# Antibody Fv mutations at the interface with UPF0250 protein B1C78_07980

The target was the bacterial UPF0250 protein B1C78_07980, possibly represented by a single domain. Its modelled binding site spanned several strands, a neighbouring helix and nearby loops.

Target sequence: MSDEGIMQFPCRFPLKVMGPAVPEFSERVAEIVERHAPGTPDDAYSRRPSSGGRYLAITVVVEARSQAQLDALYRELNACELVTMVL

The binder was an antibody Fv, made of heavy chain (HC) and light chain (LC) variable domains.

Starting sequences: VH: QITLKESGPTLVKPTQTLTLTCTFSGFSATSVQFFVSWIRQPPGKALEWLALINILDKEYNNPSLKSRLTVTKDTSKNQVVLTMTNMDPVDTATYYCARLEGQAEFAYWGQGTLVTVSS VL: DIQMTQSPSSLSTSVGDRVTITCRASQGFDDDLAWYQQKPGKAPKLLIYEVSKLQSGVASRFSGSGSGTDFTFTISSLQPEDVATYFCQQLFLGEFTFGQGTKLEIK

All structures and binding effects described here came from computational prediction, not laboratory measurement. Residues are numbered sequentially along each chain, and those without an HC or LC prefix belong to the target. Each mutant was compared with its parent, the best design up to that point.

## CDR-H1 and the hydrophobic surface

Mutating HC Phe35 to Val seemingly gave a lower predicted affinity than the parent's. The phenyl ring had rested against Tyr74 and Leu87, whereas valine kept no stable contact with the target, probably because it was too short to reach. HC Phe35 was retained.

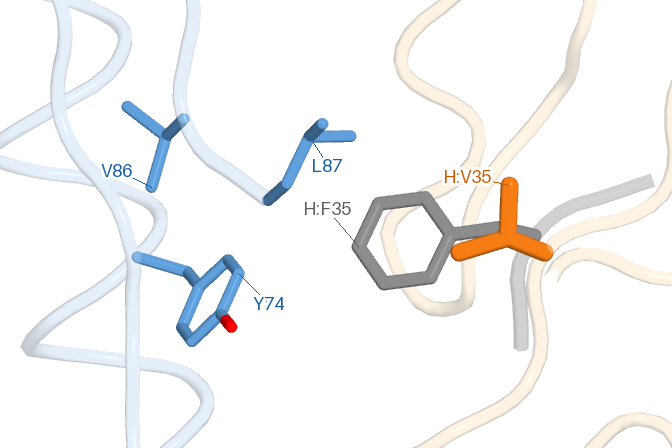
HC Phe35 (gray) to Val (orange), with target residues Tyr74, Val86 and Leu87 in blue. These views use one predicted model apiece and draw its polar contacts as dashes; the text follows the consensus of the predictions, so the two can differ.

With HC Val32 changed to Ile, affinity was expected to stay put. Isoleucine still met Met7, Phe13 and Leu70 and extended to Asp71 and Tyr74, while LC Asp31 gained a salt bridge to Lys16. The wider contact brought no evident benefit, and valine stayed.

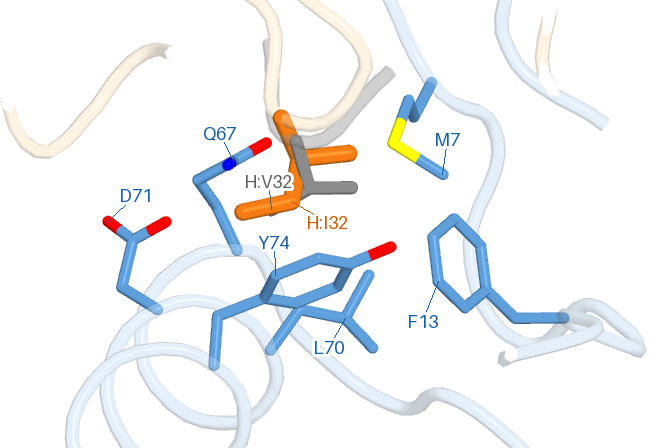
HC Val32 to Ile, with target Met7, Phe13, Leu70, Asp71 and Tyr74.

HC Gln33 to Arg likely made the Fv a tighter binder, as modelled. Arginine preserved the packing against Phe13 and added a hydrogen bond to the Pro14 backbone, plausibly through its longer reach. Elsewhere, HC Leu56 met Asn78 and LC Asp31 paired with Lys16, while HC Tyr60 lost its hydrogen bonds to Asn78 and the Val86 backbone, and HC Gln103 left Lys16. The gain may therefore not have been purely local. This mutant became the parent.

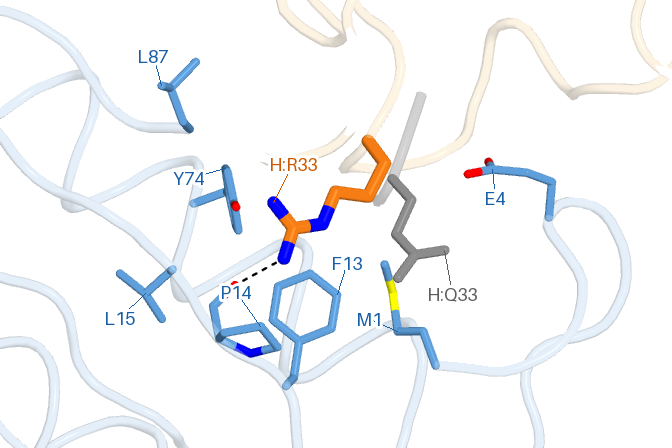
HC Gln33 to Arg, with target Phe13, Pro14, Leu15 and Tyr74.

## CDR-L3 along the strands

The Fv with LC Phe92 changed to Leu was predicted to underperform the parent. Phenylalanine had lain against Ser50 and Tyr55, but leucine only grazed Ser50, suggesting that a flat ring fitted better than a branched chain. LC Asp30 also lost a salt bridge to Arg48. New contacts from HC Lys58 and HC Tyr60 to Asn78, and from LC Leu91 to Met18, did not compensate, and the mutation was dropped.

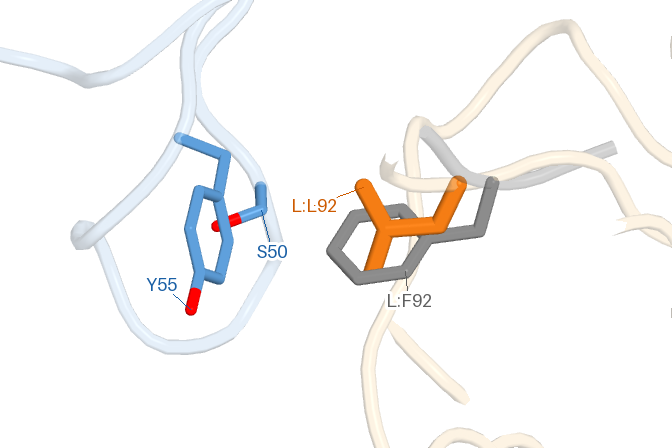
LC Phe92 to Leu, with target Ser50 and Tyr55.

Checked in silico, LC Phe96 to Ile looked like a binding upgrade. The ring had touched Met85, yet isoleucine made no lasting target contact. Instead, HC Lys58 gained a hydrogen bond to the Thr84 backbone and LC Leu91 settled against Met18. The smaller side chain may have helped indirectly, by letting neighbouring loops sit better. It was carried forward alongside HC Arg33.

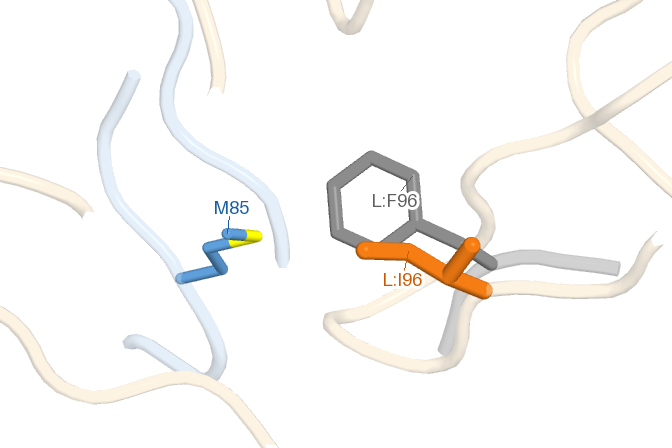
LC Phe96 to Ile, with target Met85.

## HC loops beside the helix

According to the prediction, the HC Arg33 to Trp mutant bound about as well as the parent. Tryptophan kept the Phe13 contact and traded the Pro14 hydrogen bond for packing against Met7 and Tyr74. Large side chains could apparently serve here through either polar or hydrophobic contacts. Arginine was kept.

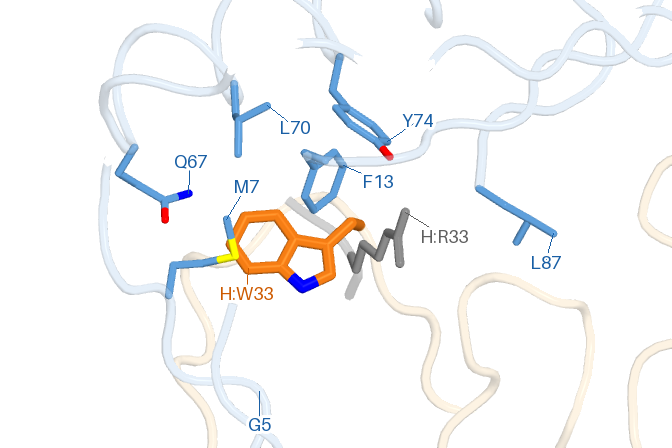
HC Arg33 to Trp, with target Met7, Phe13, Leu70 and Tyr74.

In CDR-H2, HC Asn54 to Asp appeared to leave computed affinity unchanged. Asparagine had formed a hydrogen bond with Asn78, which aspartate merely brushed. That bond probably contributed little, as is common where water competes for polar groups. The parent was retained.

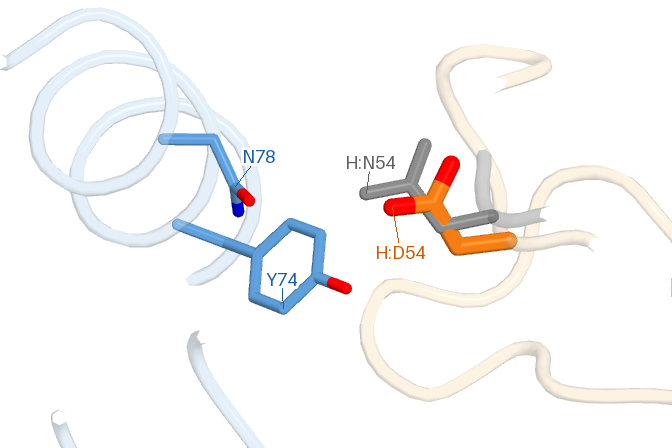
HC Asn54 to Asp, with target Tyr74 and Asn78.

On mutation of HC Ile55 to Tyr, affinity was predicted to increase. Isoleucine had scarcely reached Arg75. Tyrosine lay against Tyr74 and formed hydrogen bonds with both the side chain and backbone of Asp71, although LC Leu91 lost contact with Met18. A ring tipped with a hydroxyl seemed well matched to this partly aromatic, partly polar helix face. The mutant became the new parent.

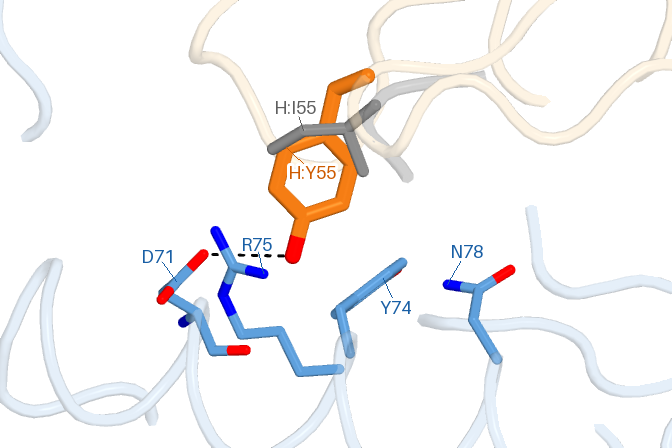
HC Ile55 to Tyr, with target Asp71, Tyr74, Arg75 and Asn78.

## LC contacts with the serine loop

LC Gly28 to Ser, in CDR-L1, likely made the modelled binding neither tighter nor looser. Both residues formed hydrogen bonds to Ser51 through their backbone, an interaction that needs no side chain. Glycine remained.

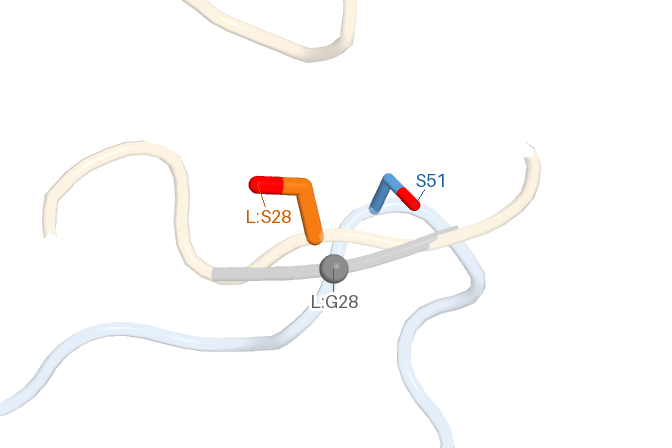
LC Gly28 to Ser, with target Ser51.

The Fv carrying LC Phe92 to Tyr matched the parent in predicted binding and was not adopted. Tyrosine stayed against Ser50 but lost Tyr55, and LC Leu93 moved off Met18. Taken with the leucine mutant, this suggested that a ring against Ser50 mattered more than the Tyr55 contact.

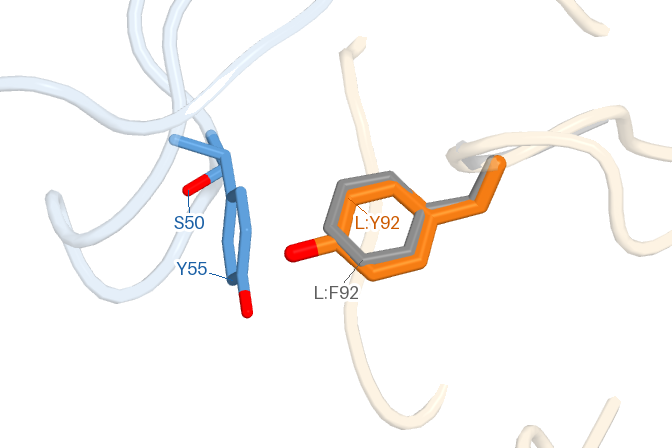
LC Phe92 to Tyr, with target Ser50 and Tyr55.

## CDR-H1 at the C-terminal strand

Tested in silico, HC Phe35 to Leu looked neutral for binding. In this parent, phenylalanine touched Met85 and Leu87. Leucine held only Met85, and HC Lys58 lost its bond to the Thr84 backbone. Leucine perhaps had enough reach where valine had not, although valine was assessed in an earlier parent. The mutation was not kept.

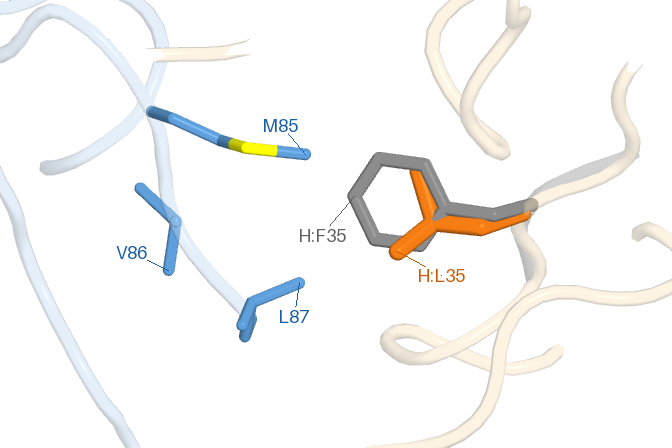
HC Phe35 to Leu, with target Met85, Val86 and Leu87.

The prediction had the HC Phe35 to Trp mutant binding much like the parent. The larger ring preserved packing with Met85 and Leu87, while the contacts of HC Lys58 with Thr84 and LC Leu93 with Met18 disappeared. Extra bulk seemed tolerated but unrewarded, so phenylalanine stayed.

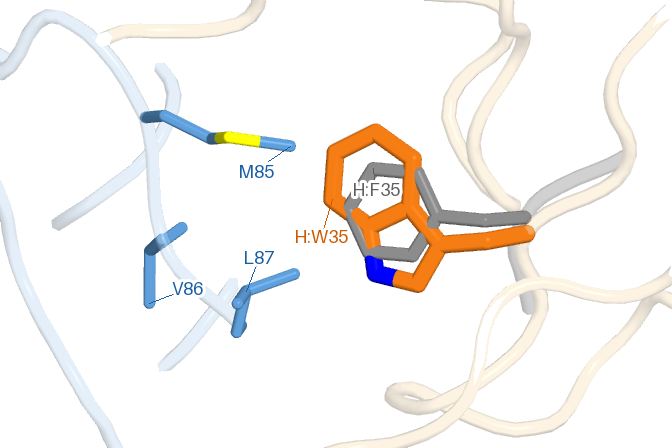
HC Phe35 to Trp, with target Met85, Val86 and Leu87.

## CDR-L1 and the edge of CDR-H1

The LC Gly28 to Ala mutant seemingly had the same predicted affinity as the parent, and was set aside. As with serine, its backbone hydrogen bonds to Ser51 persisted, suggesting room for a small side chain.

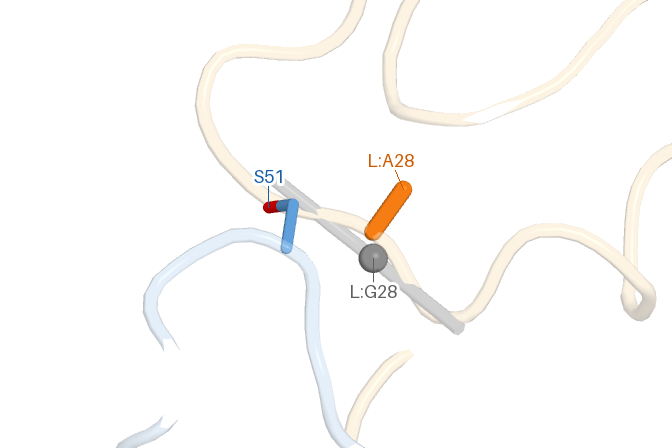
LC Gly28 to Ala, with target Ser51.

With HC Gly26 mutated to Asn, affinity was expected to hold steady. Both residues made only glancing contact with Glu4, so the added amide apparently found no firm partner. The parent stood.

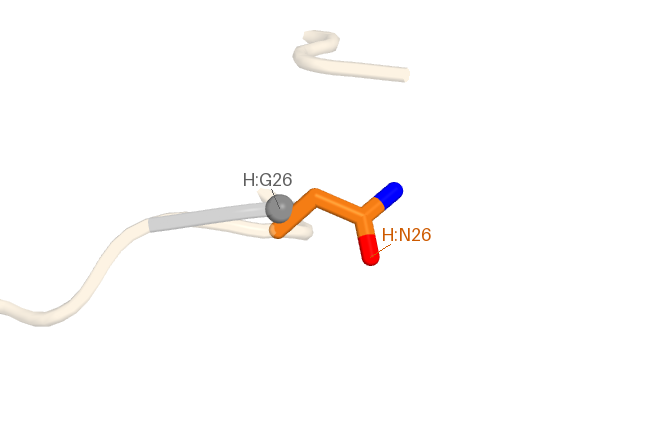
HC Gly26 to Asn, with no target residue near enough to be drawn.

LC Asp31 to Glu likely neither strengthened nor weakened computed binding. Like aspartate, glutamate formed salt bridges with Lys16 and Arg48 and leaned against Arg48. These flexible basic side chains presumably accommodated either length of acid. Aspartate was retained.

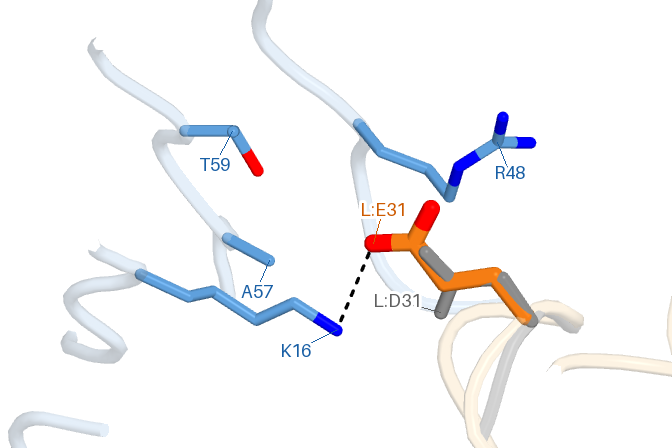
LC Asp31 to Glu, with target Lys16, Arg48, Ala57 and Thr59.

The Fv with HC Gly26 changed to Glu was predicted to match the parent. Glutamate, like glycine, hardly touched Glu4, and was probably too peripheral for the like charges to matter. It was not carried forward.

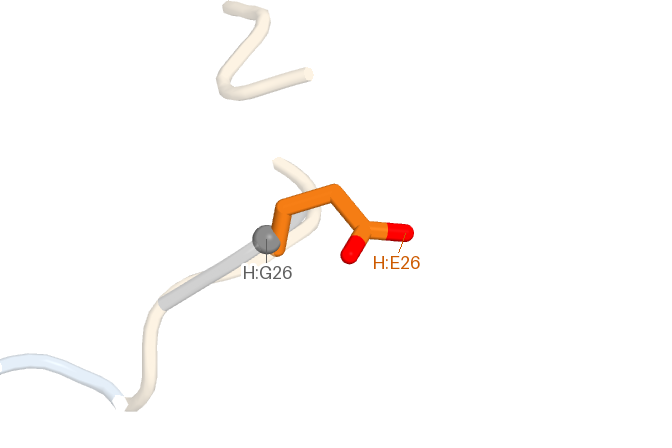
HC Gly26 to Glu, with no target residue within drawing range.

## The interface as a whole

The best design combined HC Gln33 to Arg, LC Phe96 to Ile and HC Ile55 to Tyr. Its predicted binding was far better than that of the starting Fv, and its interface was modelled with confidence.

Final sequences: VH: QITLKESGPTLVKPTQTLTLTCTFSGFSATSVRFFVSWIRQPPGKALEWLALINYLDKEYNNPSLKSRLTVTKDTSKNQVVLTMTNMDPVDTATYYCARLEGQAEFAYWGQGTLVTVSS VL: DIQMTQSPSSLSTSVGDRVTITCRASQGFDDDLAWYQQKPGKAPKLLIYEVSKLQSGVASRFSGSGSGTDFTFTISSLQPEDVATYFCQQLFLGEITFGQGTKLEIK

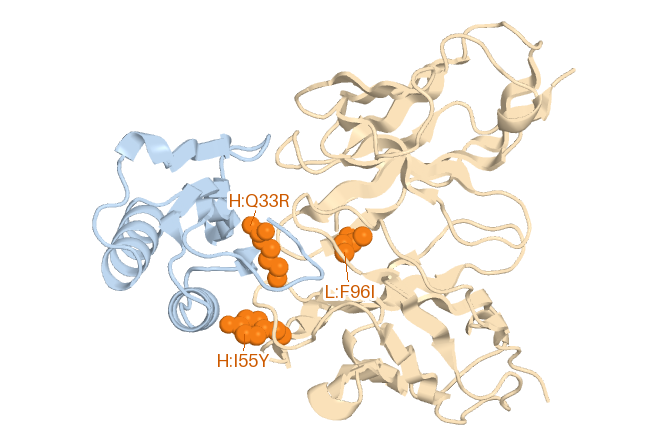
The final complex, with the target in pale blue, the Fv in pale orange and side chains differing from the start as orange spheres.

Around Phe13 and the target helix, the predictions favored Arg or Trp at HC position 33 and Tyr at HC position 55, which engaged Asp71 and Tyr74. Val or Ile served at HC position 32. Facing Met85 and Leu87, HC position 35 suited a sizeable hydrophobic residue: Phe, Leu or Trp.

Across the strands, the predictions favored an aromatic ring at LC position 92 and Ile over Phe at LC position 96. Gly, Ser and Ala at LC position 28 all supported backbone bonding to Ser51. LC Phe29 nestled among Met18, Arg48 to Ser50 and Tyr55 to Ala57, while the acidic LC positions 30 to 32 complemented Lys16 and Arg48, although no mutant removed that ring or those charges.

The changes to avoid were those that withdrew a packing side chain from the target, namely Val at HC position 35 and Leu at LC position 92. Polar additions at the peripheral HC position 26 offered no predicted gain.